# Fitting an antibody Fv to a ribonuclease P protein

A surface that mixes charged and nonpolar groups poses a chemical problem: a binder must cover the nonpolar patches without stripping water from charges it cannot pair. This site on the ribonuclease P protein component from Chloroflexota was such a surface, with arginines and acidic residues lying among aromatic and aliphatic side chains.

Target sequence: MLPPHFRLRQSEEISRVRQQGRRWQHPLLTLYVYTQPQEPVSVSRFAFAVGRHIGSAPRRNRTRRRVREIVRRHLGQLRPGFDCLFVARPATTTAEHAELERAVVQLLARGGVLVDEPAALGSEGSRL

Starting Fv: VH: QITLKESGPTLVKPTQTLTLTCTFSGFSRGYPPSEYSWIRQPPGKALEWLASIIHPHLKSYNPSLKSRLTVTKDTSKNQVVLTMTNMDPVDTATYYCARMPGNGFKYWGQGTLVTVSS VL: DIQMTQSPSSLSTSVGDRVTITCRASQDIFSNLAWYQQKPGKAPKLLIYDATTLQSGVASRFSGSGSGTDFTFTISSLQPEDVATYFCQQNFDLPYTFGQGTKLEIK

Folding the sequences together gives this model.
């Protein structure tokens, strides 16, 4: 489960990300990234949208959960200061896990949210 | 700052396996994540993307060449390695290592010309 | 595979002229397009990414426009150092694909 402080929950903030964020498109997902305007910045926060046209409620919930879990596993590799919205495209519901993981990671990388290596987490010695 | 350099043989015989190493330097901080790619250019022809790697487990290959290609990444050595089996004269090209930190290949090695002939 | 069709294949024009090169994708790639310059014997140099964004350190006479399937690269006033081959490239879907290039020469 994604820890609460990494969750983008306010509808106004999610709307701002969709309307004002930079957009990256992948065949499986769209990512919107909004740079937090205030200093000091917080951790990057995430919302996940799966539209009703994508499928049944169980299928939409599973899709949302799959994307969220991939983001959770990469939390140690995220830069702070971004509000992010993942929007599922129809192909996501049938995508293999490796395909979905690649999509999430590529979008985070292209959006400038994912670092190459964790600065202080999961690394040995003085790697930063 | 960030630099890429290809190393490996410049002459390969048909049917042999090509191994190219991309060594990247200028590593200092955990800046934007990067997609490292191998891209080749036959003399006078268009660039052709071969393979990409983001993390050691996140690899992608050009479907037309997939059975011949393997890409690996050793972050402890700052290296990305391409292996291409069963080389043929039509594979003669300049081979580039390139890095895409976002939405374009900003960083390129100088390239290495690999000639495949008897 | 997404085919990138670039036009023209070659262009000869004068210093100071406006240069326009077009690139068409065989399917919608949104703004996932980059433009590169390549001089003989050298690696490509990124000029524009996201269809319209000028790479840091690149001269302002270079610009890109378009989205979806139709893209345009422009040099507002050609300089002698701009003699090169120019390529478009999509990074929307694998395999990444490049245009065939436009060789730009000065009369």
């Amino acid at each position: 489960m994604l820890p609460p402080h990494f969750r983008l929950r306010q509808s106004e903030e999610i709307s701002r990300v969709r309307q004002q964020g930079r957009r990256w498109q992948h065949p499986l997902l769209t990512l919107y990234v909004y740079t937090q305007p205030q200093e000091p910045v917080s951790v990057s926060r995430f919302a996940f949208a799966v539209g009703r046209h994508i499928g049944s409620a169980p299928r939409r919930n599973r899709t949302r959960r799959r994307v969220r879990e991939i983001v959770r596993r990469h939390l140690g590799q995220l830069r702070p200061g971004f509000d992010c919205l993942f929007v599922a495209r129809p192909a996501t519901t049938t995508a293999e896990h490796a395909e979905l993981e690649r999509a999430v990671v590529q979008l985070l990388a292209r959006g400038g949210v994912l670092v190459d290596e964790p600065a202080a987490l999961g690394s040995e010695g003085s790697r930063l | 700052q960030i630099t890429l350099k290809e190393s490996g043989p410049t002459l390969v015989k048909p049917t042999q396996t090509l191994t190219l190493t991309c060594t990247f330097s200028g590593f200092s901080r955990g800046y934007p994540p990067s997609e490292y790619s191998w891209i080749r250019q036959p003399p006078g022809k268009a660039l052709e993307w071969l393979a990409s790697i983001i993390h050691p487990h996140l690899k992608s290959y050009n479907p037309s060449l997939k059975s011949r290609l393997t890409v690996t990444k050793d972050t402890s050595k700052n290296q990305v390695v391409l292996t291409m089996t069963n080389m043929d004269p039509v594979d003669t090209a300049t081979y580039y290592c390139a890095r895409m930190p976002g939405n374009g290949f900003k960083y390129w090695g100088q390239g290495t010309l690999v000639t495949v002939s008897s | 595979d997404i085919q990138m069709t670039q036009s023209p294949s070659s262009l000869s024009t004068s210093v100071g002229d406006r240069v326009t090169i077009t690139c068409r994708a065989s399917q919608d790639i949104f703004s996932n397009l980059a433009w590169y310059q390549q001089k003989p014997g050298k690696a490509p140099k990124l000029l524009i990414y996201d269809a319209t964004t000028l790479q840091s350190g690149v001269a302002s006479r270079f610009s890109g426009s378009g989205s979806g399937t139709d893209f345009t690269f422009t040099i507002s006033s050609l300089q002698p150092e701009d003699v090169a081959t120019y390529f478009c490239q999509q990074n929307f879907d694998l395999p990444y694909t490049f245009g065939q290039g436009t060789k730009l020469e000065i009369k």

All structures were modelled, and every effect on binding came from calculation rather than experiment. Residues are numbered sequentially along each chain. Binder residues carry the label VH or VL, and unlabelled residues belong to the target. Each candidate was made from, and compared with, the best design so far, called the reference.

## 1. VL F30S

In the starting design, VL Phe30 in CDR-L1 lay against Gln25 and Arg89. Its mutation to serine was predicted to be severely damaging. No reliable complex emerged, so it could only be inferred that this version of the interface depended on the ring's packing.

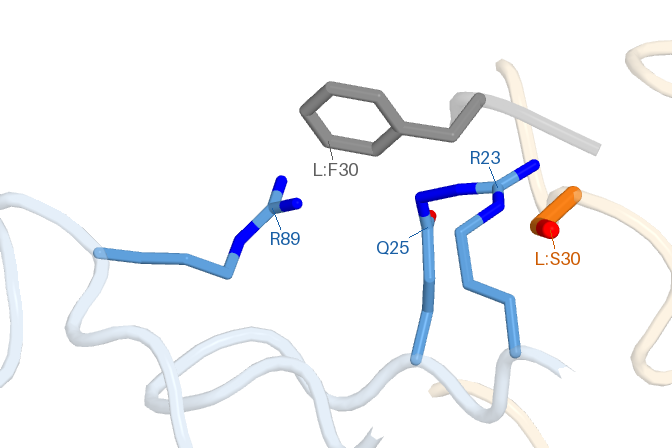
VL F30S near Arg23, Gln25 and Arg89, with the old side chain gray, the new one orange and target residues blue. Here and below, any dashes link polar atoms that lie close in one sampled model; the description keeps to bonds found in a majority of the models.

## 2. VH S28I/E35G and VL F30D/D50Y

In CDR-H1, VH Ser28 had no consistent partner, while VH Glu35 formed a salt bridge with Arg110. VL Phe30 touched Gln25 and Arg89, and VL Asp50 in CDR-L2 paired with Arg22. The calculation strongly disfavored the combination and could not place the binder with confidence. Removing acidic partners of the arginines was a plausible cost, but no single mutation could be blamed.

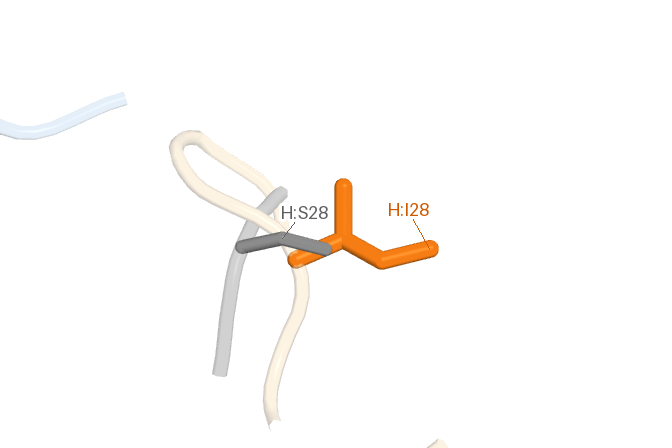
VH S28I, with the variant laid onto the earlier design's pose and no target residue close enough to draw.

## 3. VH N103L

VH Asn103 in CDR-H3 rested against Trp24. Leucine here was predicted to be highly deleterious. It touched both Trp24 and Arg110, but the salt bridge from framework VH Lys73 to Asp116 disappeared. A polar amide may have suited the neighborhood of Arg110 better than a hydrocarbon of similar size.

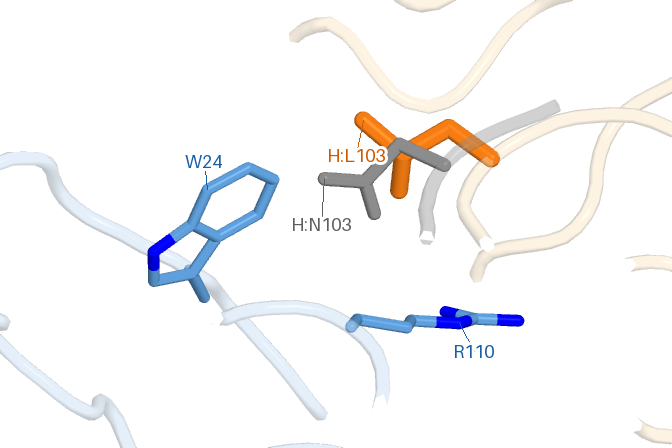
VH N103L beside Trp24 and Arg110.

## 4. VH N103V

The same asparagine next to Trp24 was changed to the β-branched valine, a mutation strongly disfavored by the calculation. Valine met Arg110 instead of Trp24, and the binder shifted. New contacts included a hydrogen bond from VL Asn32 to Arg110, but VH lost packing against the helical residues Val105, Gln106 and Ala109. Both nonpolar replacements thus suggested a preference for polarity here.

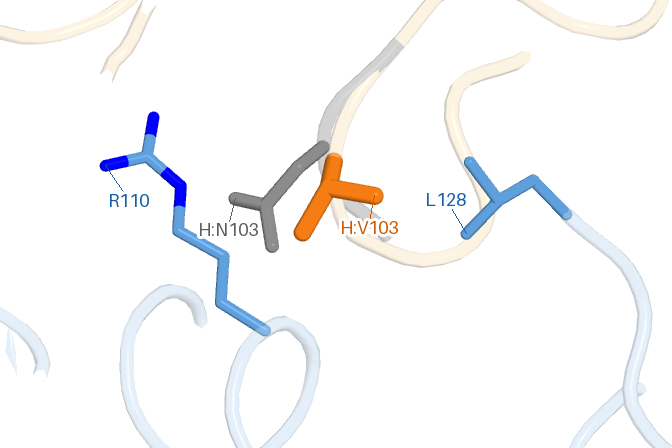
VH N103V with Arg110 and Leu128, the old binder laid onto the new pose.

## 5. VL Y96F

VL Tyr96 in CDR-L3 was hydrogen-bonded to Arg110. Removing its hydroxyl was predicted to be tolerated, and the reference stayed unchanged. The ring still lay against Arg110 in a shifted pose, where VH Thr75 bonded to Glu117 and VL Asn32 to Gln25. These gains may have offset the missing hydroxyl and the contacts lost by VH Pro33 and VH Lys73.

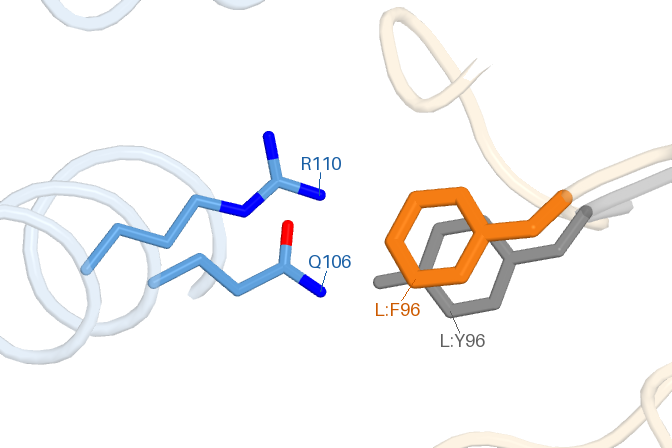
VL Y96F beside Gln106 and Arg110.

## 6. VL F92E

VL Phe92 in CDR-L3 covered Gln25, His26 and Pro27, where a target strand ran into a loop. Glutamate was predicted to be very damaging, and no dependable binding geometry was found. The likely difficulty was drawing a charge out of water onto a surface previously covered by a neutral ring.

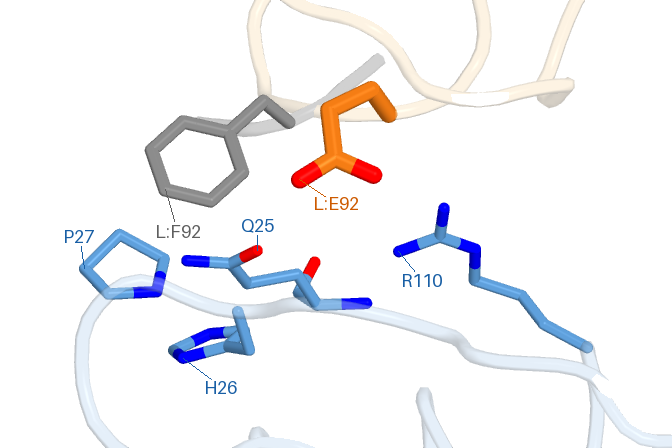
VL F92E with Gln25, His26, Pro27 and Arg110.

## 7. VH H55L

VH His55 in CDR-H2 only grazed His74, Gln77, Val105, Leu114 and Asp116. The calculation favored leucine, and this candidate became the reference. The new side chain settled against Val105, probably a better match for an aliphatic group than for a polar imidazole. Nearby, VH Tyr31 gained a backbone hydrogen bond with Glu117 and VH Pro33 exchanged Ala109 for Glu117, while VH Lys73 lost its bridge to Asp116.

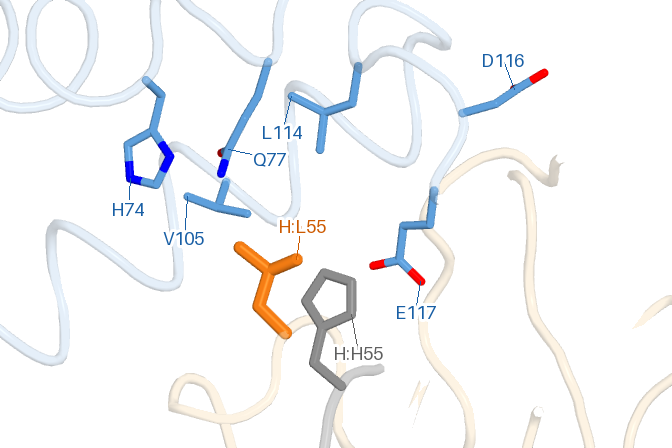
VH H55L among His74, Gln77, Val105, Leu114, Asp116 and Glu117.

## 8. VL F92K

Lysine replaced the VL Phe92 ring that lay across Gln25, His26 and Pro27. The predicted effect was severely deleterious, with no trustworthy model of the complex. Since glutamate had behaved similarly, the problem appeared to be charge of either sign.

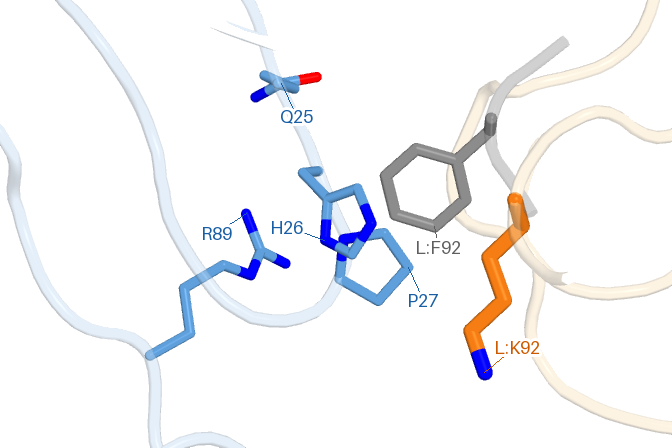
VL F92K with Gln25, His26, Pro27 and Arg89.

## 9. VH P33A

In the reference, VH Pro33 in CDR-H1 contacted the loop residues Leu114, Val115 and Glu117. Alanine was predicted to be advantageous and was carried forward. It formed a backbone-to-backbone hydrogen bond with Leu114 and fitted against Leu114, Val115 and Asp116. VH Ile54 also reached Val105, VH Leu55 reached Leu114, and VH Lys73 switched from Glu117 to Asp116.

Proline lacks an amide hydrogen and restricts the main chain, so its removal probably allowed the two backbones to pair.

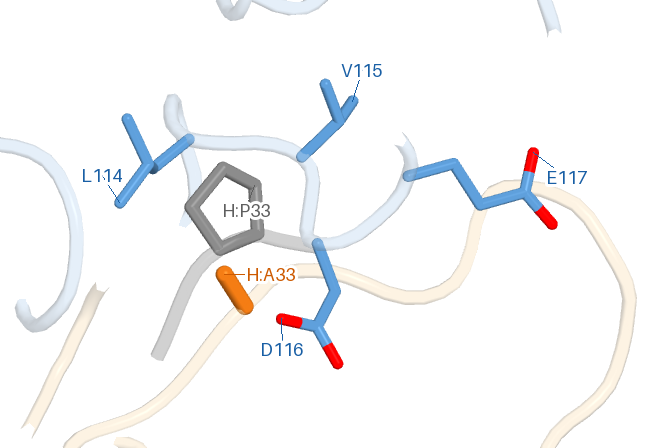
VH P33A alongside Leu114, Val115, Asp116 and Glu117.

## 10. VH P56K

VH Pro56 in CDR-H2 made no lasting contact with the target. Its mutation to lysine was predicted to be neutral and was not kept. Lysine likewise found no partner, which probably explained the indifference, although neighboring VH His57 lost its hydrogen bond to Glu101.

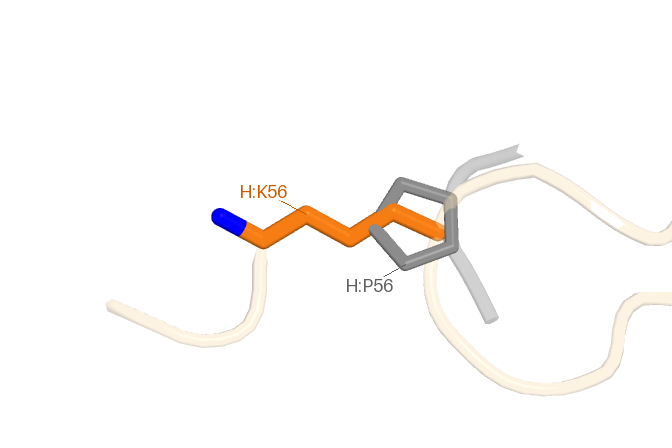
VH P56K, with no target residue near enough to draw.

## 11. VL F92T

Threonine was substituted for VL Phe92 over Gln25, His26 and Pro27. The calculation neither favored nor disfavored it, so phenylalanine remained. Threonine retained only Pro27, but VL Phe30 spread onto His26 and Pro27, and VL Asn32 bonded to the Gln25 backbone. Elsewhere, VH His57 lost its bond to Glu101. A small uncharged residue apparently sufficed when neighbors could cover the vacated surface.

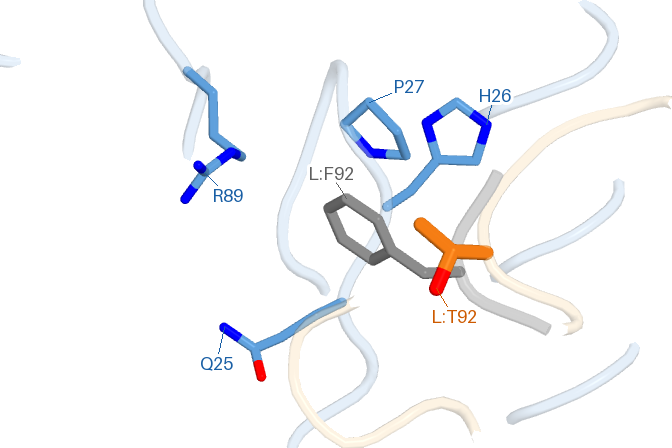
VL F92T with Gln25, His26, Pro27 and Arg89.

## 12. VH L58I/P101E and VL F30G/N91S

VH Leu58 in CDR-H2 lay against Glu101 and Val105, and VH Pro101 in CDR-H3 brushed Ala109 and Arg110. VL Phe30 contacted Gln25 and Arg89, while VL Asn91 in CDR-L3 made a backbone hydrogen bond to Arg110. Together, the mutations were predicted to be beneficial, and all four entered the reference.

VH Ile58 added Arg102 to its contacts, VH Glu101 had no regular partner, VL Gly30 only skimmed Gln25, and VL Ser91 preserved the backbone bond. VH His57 gained a hydrogen bond to His74, as did VL Thr53 to Arg22, while VH Asn103 went from hydrogen bonding with Arg110 to packing against it.

Broader helix coverage or added negative charge near a basic surface might have helped, but no mutation was tested alone. The contacts did not explain why VL Phe30 was dispensable here when its change to serine had been so costly.

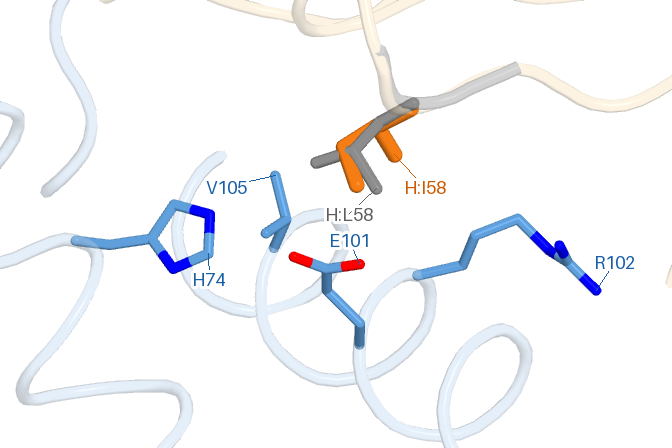
VH L58I with His74, Glu101, Arg102 and Val105.

## 13. VL F92Y

VL Phe92, still against Gln25, His26 and Pro27, received a hydroxyl. Tyrosine was predicted to be tolerated but was not adopted. It kept His26 and Pro27 and traded packing against Gln25 for a hydrogen bond to Arg89. That bond may have done little more than repay the cost of displacing water.

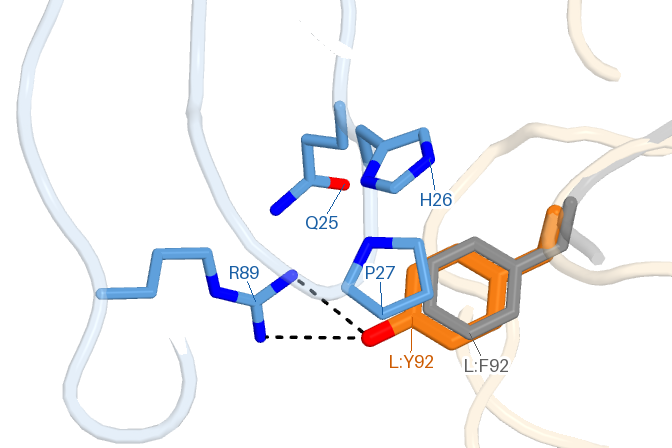
VL F92Y with Gln25, His26, Pro27 and Arg89.

## 14. VH M100E/G102E and VL S91E/Y96D

In CDR-H3, VH Met100 lightly touched Arg110, and VH Gly102 grazed Trp24 and Arg110. VL Ser91 made its backbone bond to Arg110, and VL Tyr96 was hydrogen-bonded to Gln106 and Arg110. Making all four acidic was disfavored by the calculation, and the reference stood.

VH Glu100 and VL Glu91 formed salt bridges with Arg110, as did VH Glu102 with Arg22. However, VL Asp96 lost steady contact, VH Asn103 no longer packed against Arg110, and VL Asp50 and VL Thr53 released Arg22. The clustered carboxylates may have repelled one another and displaced existing partners, though their individual effects could not be separated.

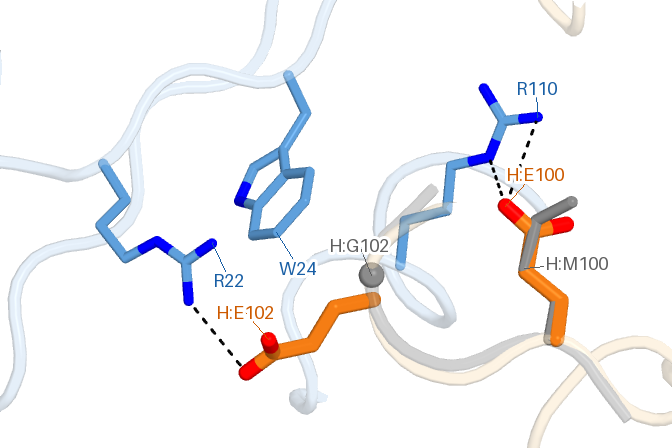
VH M100E/G102E with Arg22, Trp24 and Arg110.

## 15. VH G102D

VH Gly102, at the fringe of Trp24 and Arg110, was changed to aspartate. The mutation was predicted to be neutral, and glycine was retained. Aspartate paired with Arg22, while VL Thr53 lost its bond to that residue. VH Glu35 regained a bridge to Arg110, VH Asn103 returned from packing to hydrogen bonding there, and VL Asn32 bonded to Gln25. The polar gains were presumably balanced by desolvation and the lost contacts.

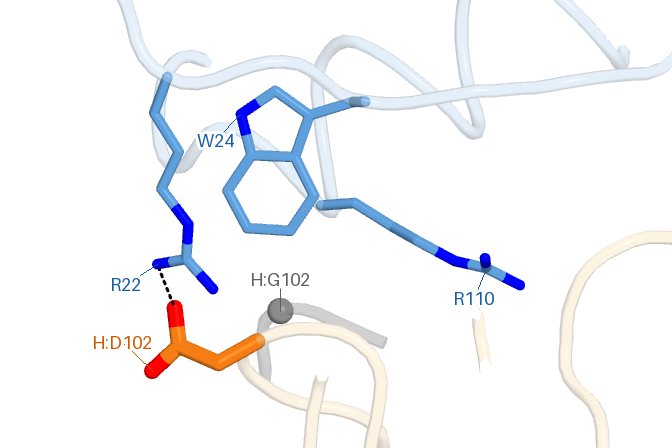
VH G102D with Arg22, Trp24 and Arg110.

## 16. VH K59Q

VH Lys59 in CDR-H2 made only glancing contact with Arg102. The calculation was indifferent to glutamine, which was not kept. Its contact was equally marginal, suggesting that the lysine had been too peripheral for repulsion from the arginine to matter.

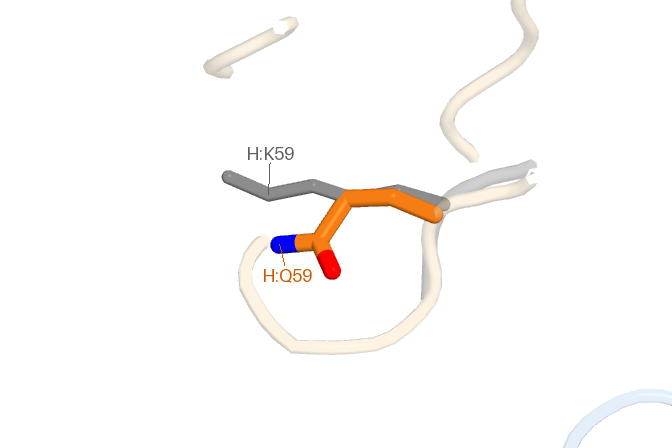
VH K59Q, with no target residue close enough to show.

## The final design and the demands of the site

Candidate 12 was the best overall, carrying VH P33A/H55L/L58I/P101E and VL F30G/N91S. The calculation strongly favored it over the start and modelled its interface with confidence.

Final Fv: VH: QITLKESGPTLVKPTQTLTLTCTFSGFSRGYPASEYSWIRQPPGKALEWLASIILPHIKSYNPSLKSRLTVTKDTSKNQVVLTMTNMDPVDTATYYCARMEGNGFKYWGQGTLVTVSS VL: DIQMTQSPSSLSTSVGDRVTITCRASQDIGSNLAWYQQKPGKAPKLLIYDATTLQSGVASRFSGSGSGTDFTFTISSLQPEDVATYFCQQSFDLPYTFGQGTKLEIK

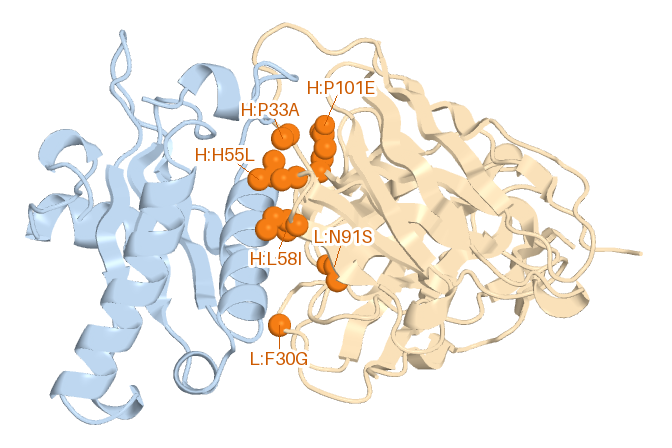
The whole final complex, with the target pale blue, the binder pale orange and side chains that differ from the start as orange spheres.

On VH, the predictions favored aliphatic residues at positions 54, 55 and 58 around Val105, and alanine at position 33, whose backbone could pair with Leu114. VH His57 and VH Lys73 bordered this patch with polar links to His74 and Asp116. Beside Trp24 and Arg110, VH Asn103 was preferred to either nonpolar replacement.

On VL, they favored an uncharged residue at position 92 against Pro27, whether phenylalanine, tyrosine or threonine. Arg110 was met by a backbone bond from VL position 91 and an aromatic residue at VL position 96, while VL Asp50 and VL Thr53 engaged Arg22.

The predictions argued against charge at VL position 92, leucine or valine at VH position 103, and crowding acids around arginines that already had partners. They also counselled care in removing VL Phe30, whose loss was accommodated only alongside other mutations.